# Mutating a nanobody against a gamma-butyrobetaine hydroxylase-like domain

Target sequence: MTPADIQADRPNRTLKIEWSDGQTGSVDFWSLRVSCRCARCISEHTDERILNPDDVPRDVSIDSMELVGGYAIKIRWTDGHDTGLYTWEHLREATIAG

Starting nanobody sequence: QVQLVESGGGLVQPGGSLRLSCAASGRTSRRRLIAYEAWFRQAPGQGLEAVATINNLDGNIYYADSVKGRFTISRDNSKNTLYLQMNSLRAEDTAVYYCAAQSITSEGYNYWGQGTLVTVSS

This is the structural model for those sequences.
């Protein structure tokens, strides 16, 4: 399942995605930011969360997004976090399943 | 598939201006399927340089340092056309200019025009 459209809605602090199956969904920036799976946020060895959600500002926003390899986006957040890679599977879970 | 056709190139004096257009046509050219829209250029004997990019994912616009303050990228959604306004042109801006687009699921720019020549000369 791949995105057909991705839009950052900064006034509402949500990421909106239309998927190739025609479903649409959204996730708020704070929730997406705290779900980051990079090595600074989740232990590579134990899969336990390192990131404390309380350390992420509730008004966190997206500075920029870039495509990675046709399978993910990399997001730079306004809290300075820029190591987050968000695969289509992760984004599907965040916008539809969850 | 998206087809891209550039126009507006030509001969202009230093300090002059040109506006390049890139018309998108074909099966569907909806902007929401396109993550990046960009102008590239290739000067004689040089590699390909990205001069201006619209990132449709986050709304940000990028310019190469060599053109900042002189070039402006824009898009007219009603005409499905990307523009490059080039002001204060210099001899080093002489190049073939290409418009390009990258779909959300592509690993690189997957749509390209044939190019339009811009010559800046007295």

The target is a gamma-butyrobetaine hydroxylase-like N-terminal domain-containing protein from Planctomycetia. The site centres on its strands Ala4 to Ala8 and Asp63 to Leu67, along with adjoining loops and the helix residues Arg10 and Trp88. All three binding loops of the nanobody (CDR1, CDR2 and CDR3) reach this surface.

All structures and binding outcomes here are computational predictions, not assay measurements. Mutations are always in the binder, and each trial is compared with the current lead, initially the starting design. Numbering is sequential along each chain and follows no antibody scheme.

## Trial 1

Leu33 to Phe with Glu107 to Asp is a predicted gain for binding. In CDR1, a broad aromatic ring replaces leucine against target Ala4, while in CDR3 the shorter acid still rests on target Gly69. Either could fit more closely, but their effects cannot be separated. Both mutations are carried forward.

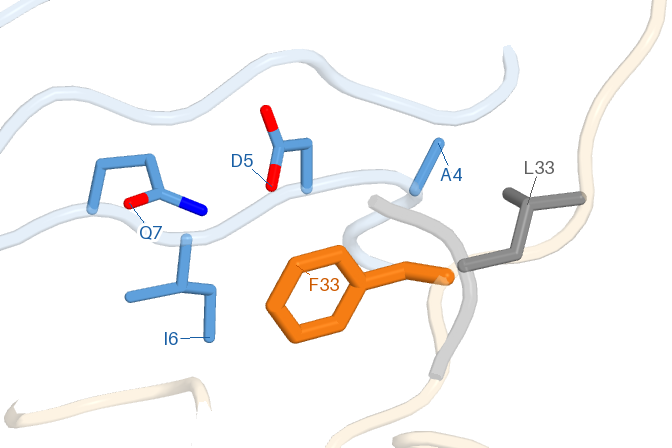
Leu33 to Phe near target Ala4 through Gln7, with the old side chain gray, the new one orange and target residues blue. Throughout, dashed lines are the polar contacts of just the one model drawn; some don't hold up in repeat predictions, and the text doesn't count them.

## Trial 2

With Ala35 to Leu applied, predicted binding is sharply reduced. The CDR1 alanine sits against target Leu67, and the variant has no reliable bound arrangement. There is probably room for a methyl group here but not for a larger, branched side chain, and Ala35 stays.

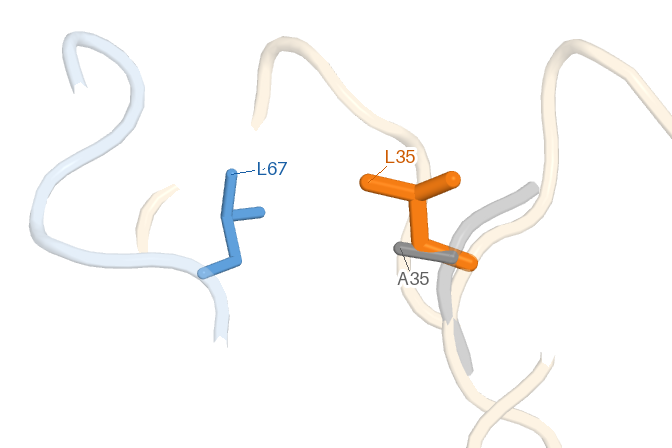
Ala35 to Leu beside target Leu67.

## Trial 3

For Leu57 to Met, the prediction is improved binding relative to the current lead. This CDR2 residue keeps its contacts with target Ile6, Met65 and Leu67 and now reaches Ile73. Its backbone hydrogen-bonds with target Ala8, as in the starting design, and the backbone of binder Asn56 gains a bond to target Gln7. The longer, flexible methionine plausibly fills this hydrophobic patch better, and it joins the lead.

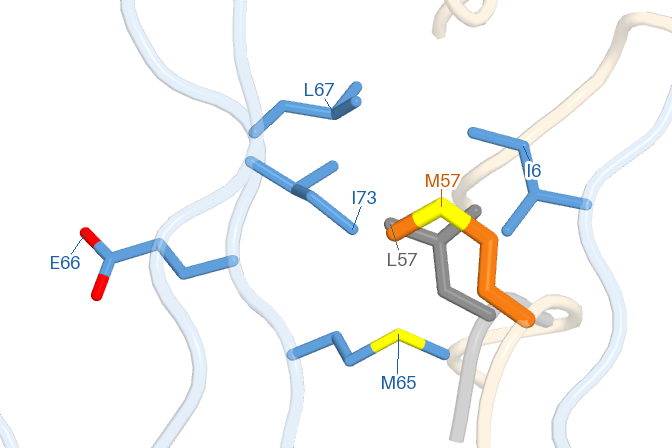
Leu57 to Met among target Ile6, Met65, Leu67 and Ile73.

## Trial 4

In a word, the predicted effect of Arg30 to Leu with Arg32 to Lys is neutral. Neither side chain at CDR1 position 30 engages the target consistently. Lys32 preserves arginine's positive charge, its contact with target Asp5 and its salt bridge to target Glu18, which may explain the tolerance. Neither mutation is kept.

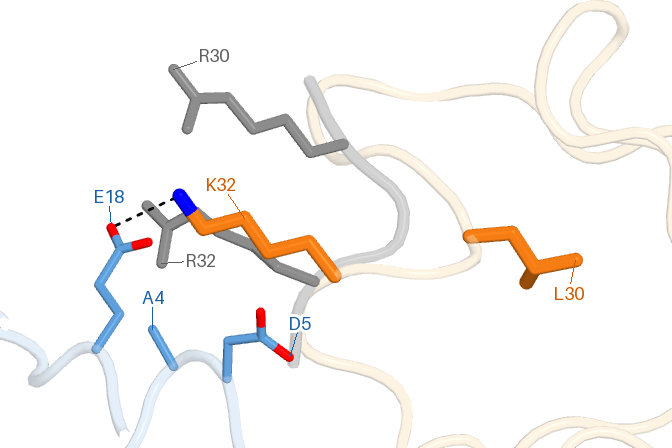
Arg32 to Lys and Arg30 to Leu, with target Ala4, Asp5 and Glu18.

## Trial 5

In the Phe33 to Tyr variant, modelled binding is about as strong as in the current lead. Both rings lie against target Ala4, and the added hydroxyl appears to contribute little. Phe33 remains.

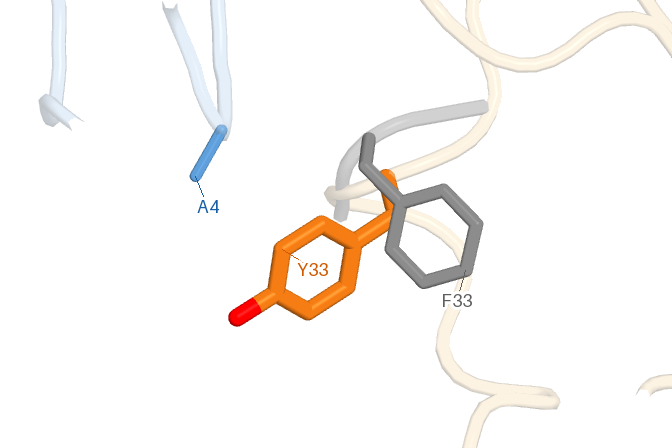
Phe33 to Tyr beside target Ala4.

## Trial 6

Computationally, the binder carrying Asn56 to Asp and Ser103 to Gly binds far less well than the current lead. Position 56 loses its backbone hydrogen bond to target Gln7, and position 103 its glancing contact with target Leu67. The binder shifts, separating its Arg32 from target Asp5 and its Met57 from target Met65 and Ile73. A new charge in CDR2 or a looser CDR3 could be responsible, and both mutations are dropped.

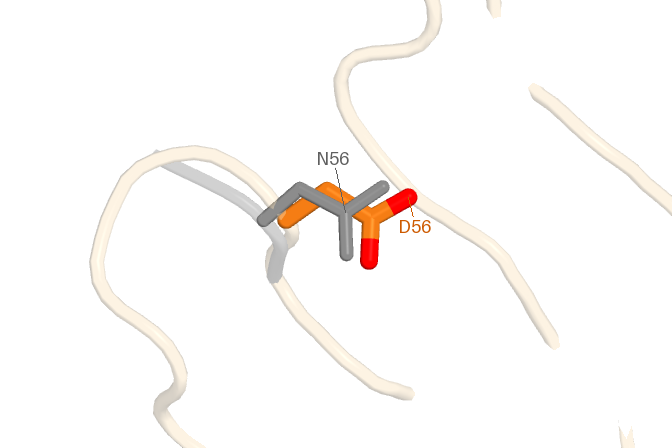
Asn56 to Asp, with the old binder superimposed on the new pose.

## Trial 7

Ile34 to Phe is predicted to be binding-neutral. Neither side chain at this CDR1 position makes lasting contact with the target. Binder Arg32 loses contact with target Asp5 and Glu18, and binder Met57 with target Ile73, so the contacts do not explain the even result. Ile34 stays.

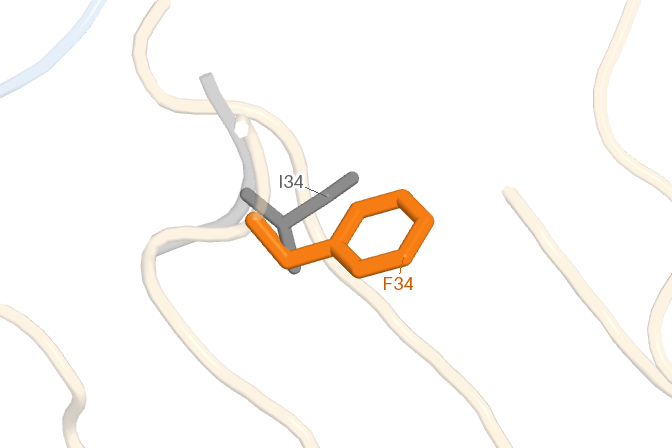
Ile34 to Phe, with no target residue near enough to draw.

## Trial 8

With Arg32 to Tyr and Tyr36 to Thr applied, expected binding is greatly reduced. In the lead, Arg32 forms a salt bridge with target Glu18, while Tyr36 lies on target Leu67 and hydrogen-bonds to its backbone. The variant cannot be placed with confidence, perhaps for lack of the charge, the long reach of Tyr36, or both. It is discarded.

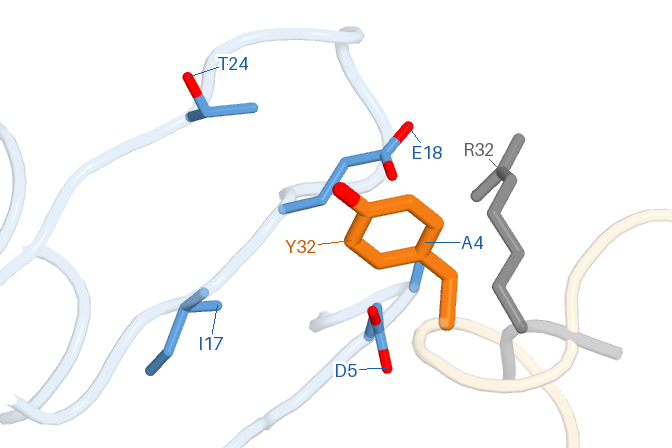
Arg32 to Tyr, overlaid on the lead's pose near target Ala4, Asp5 and Glu18.

## Trial 9

For Phe33 to Tyr with Thr105 to Asn, the prediction is much weaker binding. The original residues touch target Ala4 and Thr2, respectively, but the variant yields no dependable complex. Because Tyr33 alone is tolerated in trial 5, suspicion falls on replacing the branched CDR3 threonine with a more polar amide. The lead is unchanged.

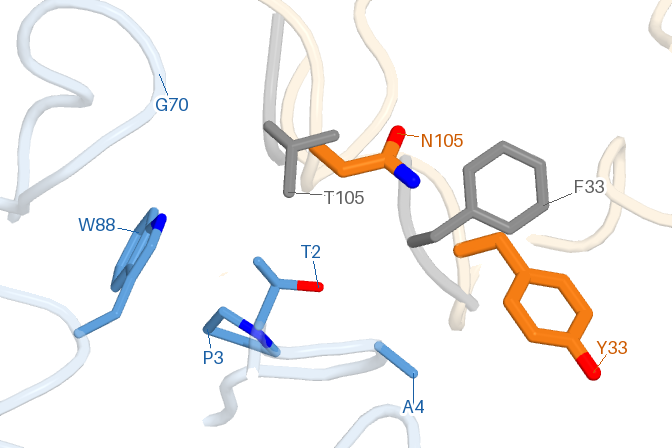
Thr105 to Asn and Phe33 to Tyr, overlaid on the lead's pose near target Thr2, Ala4 and Trp88.

## Trial 10

In short, Tyr36 to Ala with Met57 to Asp is predicted to be far worse. No convincing bound structure emerges, and the pair is rejected. Alanine removes the ring and hydroxyl that face target Leu67, while aspartate would bring a charge into the hydrophobic patch around target Ile6 and Met65. Burying an unpaired charge is usually costly, though either mutation might suffice.

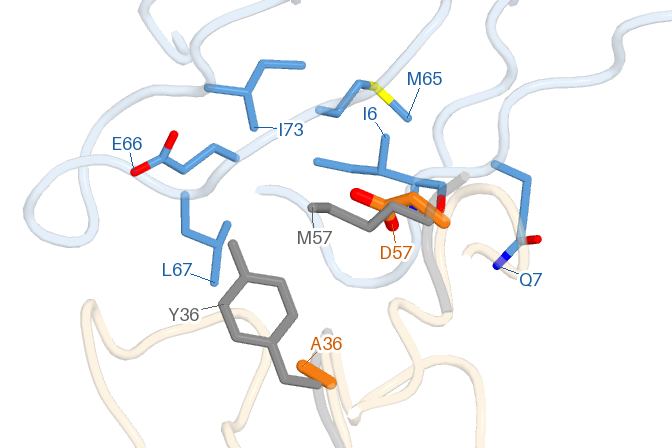
Met57 to Asp and Tyr36 to Ala, overlaid on the lead's pose near target Ile6, Met65 and Leu67.

## Trial 11

In the Asp58 to Ser variant, modelled binding is far weaker than in the current lead. This CDR2 aspartate hydrogen-bonds to the backbone of target Met65, and its own backbone bonds to target Arg10. With serine, the binder's placement becomes uncertain. Serine may be too short to reach Met65, and it lacks a negative charge to complement Arg10. Asp58 is retained.

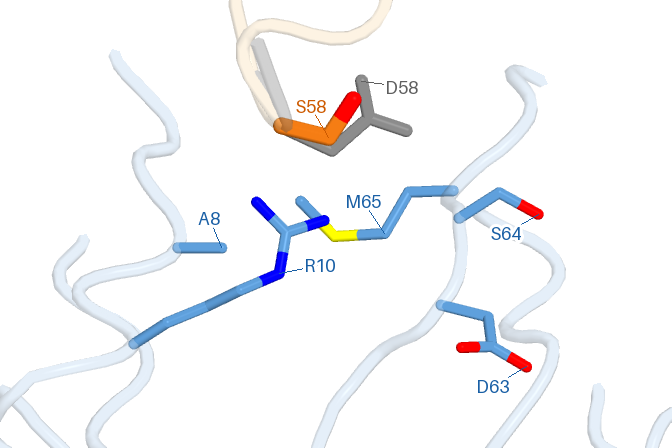
Asp58 to Ser, overlaid on the lead's pose near target Arg10, Ser64 and Met65.

## Trial 12

Computationally, the binder carrying Asn60 to Tyr and Gln102 to Trp compares very unfavorably with the current lead. Tyr60 loses asparagine's hydrogen bond to the backbone of target Asp63, whereas Trp102 still meets target Leu67. Binder Met57 also trades target Ile73 for Glu66. The lost bond and the added bulk are both plausible causes, and neither mutation is kept.

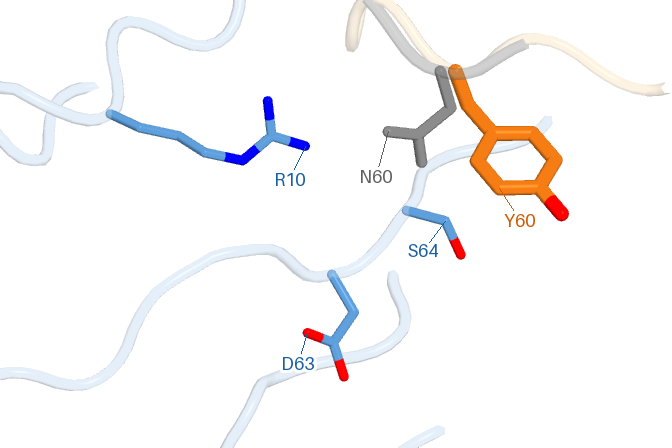
Asn60 to Tyr near target Arg10, Asp63 and Ser64.

## Trial 13

Asn56 to His with Met57 to Phe is a large predicted loss for binding. Both positions keep their target partners, so the local contacts do not explain it. Farther away, binder Ile104 exchanges target Asp5 and Ile6 for Ala4, and binder Arg32 leaves Asp5. The rigid rings may disturb how the other loops sit. The lead stands.

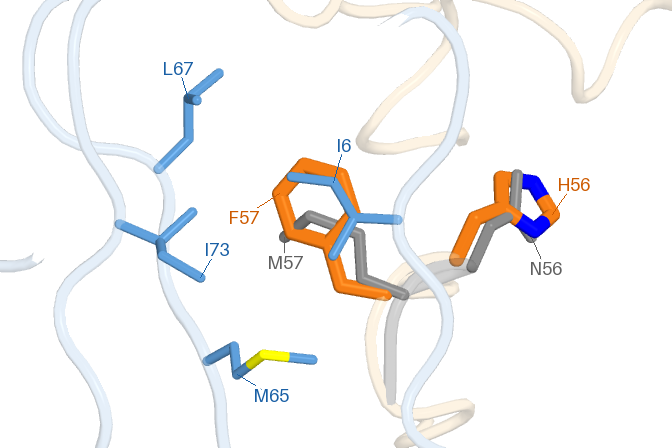
Met57 to Phe and Asn56 to His, with target Ile6, Met65, Leu67 and Ile73.

## Trial 14

With Tyr36 to Gly applied, predicted binding is reduced. Glycine gives up both the packing on target Leu67 and the hydrogen bond to its backbone, and binder Ile104 parts from target Trp88. This lone mutation suggests that the tyrosine side chain contributes in its own right, and Tyr36 stays.

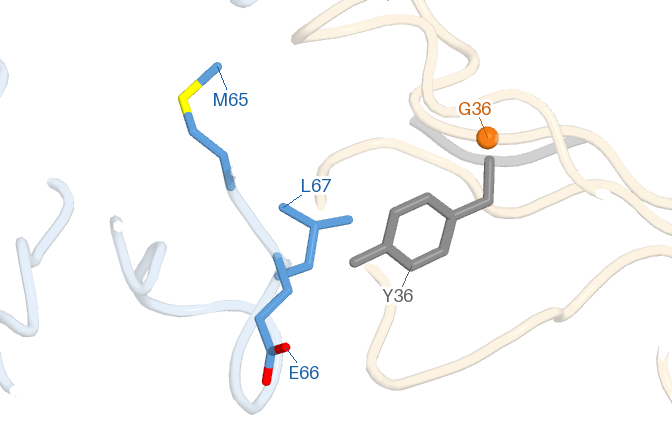
Tyr36 to Gly near target Met65, Glu66 and Leu67.

## Trial 15

For Thr105 to Leu with Ser106 to His, the prediction is greatly weakened binding. Leu105 keeps target Thr2 and adds Trp88, while His106 loses serine's faint contact with target Gly70. Binder Ile104 loses Trp88, and binder Met57 loses target Ile73. The larger CDR3 residues may displace more useful packing, and neither is adopted.

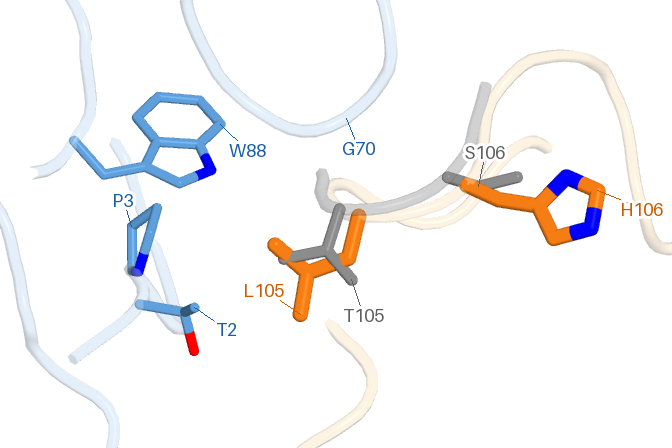
Thr105 to Leu and Ser106 to His near target Thr2, Gly70 and Trp88.

## Trial 16

Put briefly, Asn60 to Thr is predicted to be much worse. The hydrogen bond from CDR2 to the backbone of target Asp63 gives way to a marginal contact. Threonine is polar but probably too short to replace the amide. Tyrosine loses the same bond in trial 12, which suggests a precise geometric requirement. Asn60 remains.

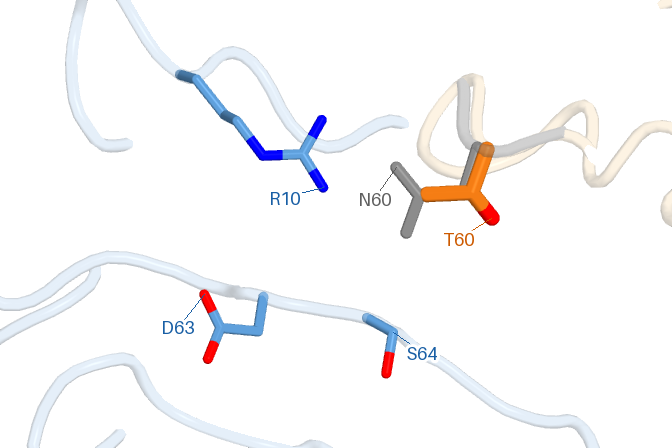
Asn60 to Thr near target Arg10, Asp63 and Ser64.

## Trial 17

In the variant with Arg31 to Lys and Ile104 to Phe, modelled binding is stronger than in the current lead. Phe104 keeps target Pro3, Asp5, Ile6 and Trp88 and adds Ala4. Lys31 just brushes target Gln7, whereas arginine has no stable partner, and binder Arg32 leaves Asp5. Broader coverage by the flat ring is a likely explanation, although no variant isolates it. Both mutations are carried forward.

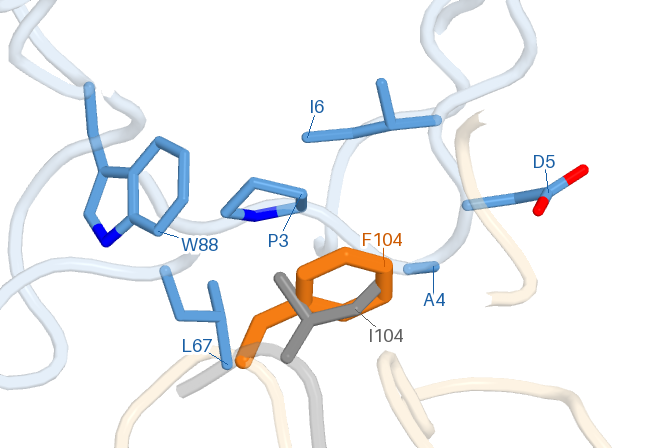
Ile104 to Phe among target Pro3 through Ile6, Leu67 and Trp88.

## Trial 18

Computationally, the binder carrying Tyr36 to Val and Asp58 to Tyr binds much less favorably than the current lead. The original residues hydrogen-bond to the target backbone at Leu67 and Met65, and the variant has no trustworthy pose. Valine's side chain cannot form such a bond, and tyrosine may crowd target Ser64. Both are dropped.

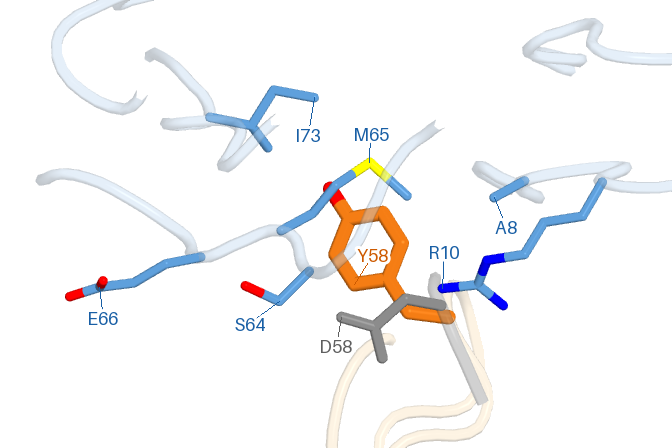
Asp58 to Tyr, overlaid on the lead's pose near target Arg10, Ser64 and Met65.

## Trial 19

Arg32 to Leu with Phe104 to Trp is a large predicted loss for binding. Leu32 moves from target Ala4 to Asp5 and forfeits the Glu18 salt bridge. Trp104 gains target Leu67 and a hydrogen bond to the Ala4 backbone but loses Trp88, while binder Met57 swaps target Ile73 for Glu66. The missing charge or an oversized ring may outweigh the new contacts, and the lead is unchanged.

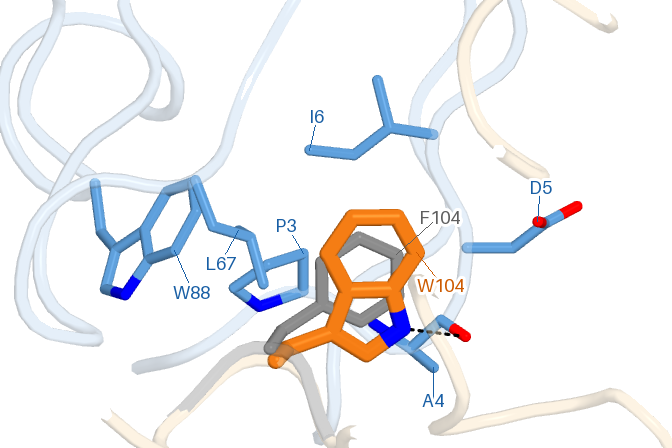
Phe104 to Trp among target Pro3 through Ile6, Leu67 and Trp88.

## Final design and target preferences

The best design combines Arg31 to Lys, Leu33 to Phe, Leu57 to Met, Ile104 to Phe and Glu107 to Asp. It is predicted to bind far better than the starting nanobody, with a confidently modelled interface.

Final sequence: QVQLVESGGGLVQPGGSLRLSCAASGRTSRKRFIAYEAWFRQAPGQGLEAVATINNMDGNIYYADSVKGRFTISRDNSKNTLYLQMNSLRAEDTAVYYCAAQSFTSDGYNYWGQGTLVTVSS

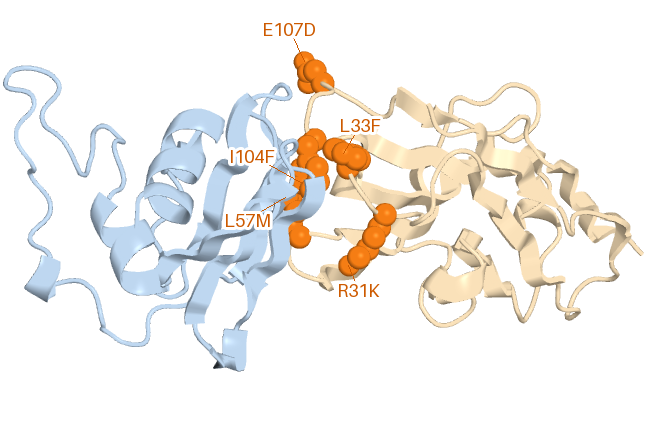
The final complex, with the target pale blue, the binder pale orange and the changed side chains as orange spheres.

The predictions favor closely fitted hydrophobic side chains on the binder: flexible Met57 against target Ile6, Met65, Leu67 and Ile73, and small Ala35 against Leu67. Phe104 across target Pro3 to Ile6 and Trp88, and an aromatic residue at 33 against target Ala4, also appear suitable, though each gain comes from a pair of mutations.

They also favor hydrogen bonds to the target's strand backbone, from binder Tyr36 to Leu67, Asp58 to Met65 and Asn60 to Asp63. Binder Asn55 also bonds to that strand but is untested. Arginine or lysine at binder position 32 pairs with target Glu18, although that bridge is lost in one variant without evident cost.

The predictions disfavor leucine at binder position 35 and shorter side chains at 36, 58 and 60. On the less certain evidence of paired mutations, they also argue against a charge or a ring at 57, tryptophan at 104, and replacing Asn56 or Thr105.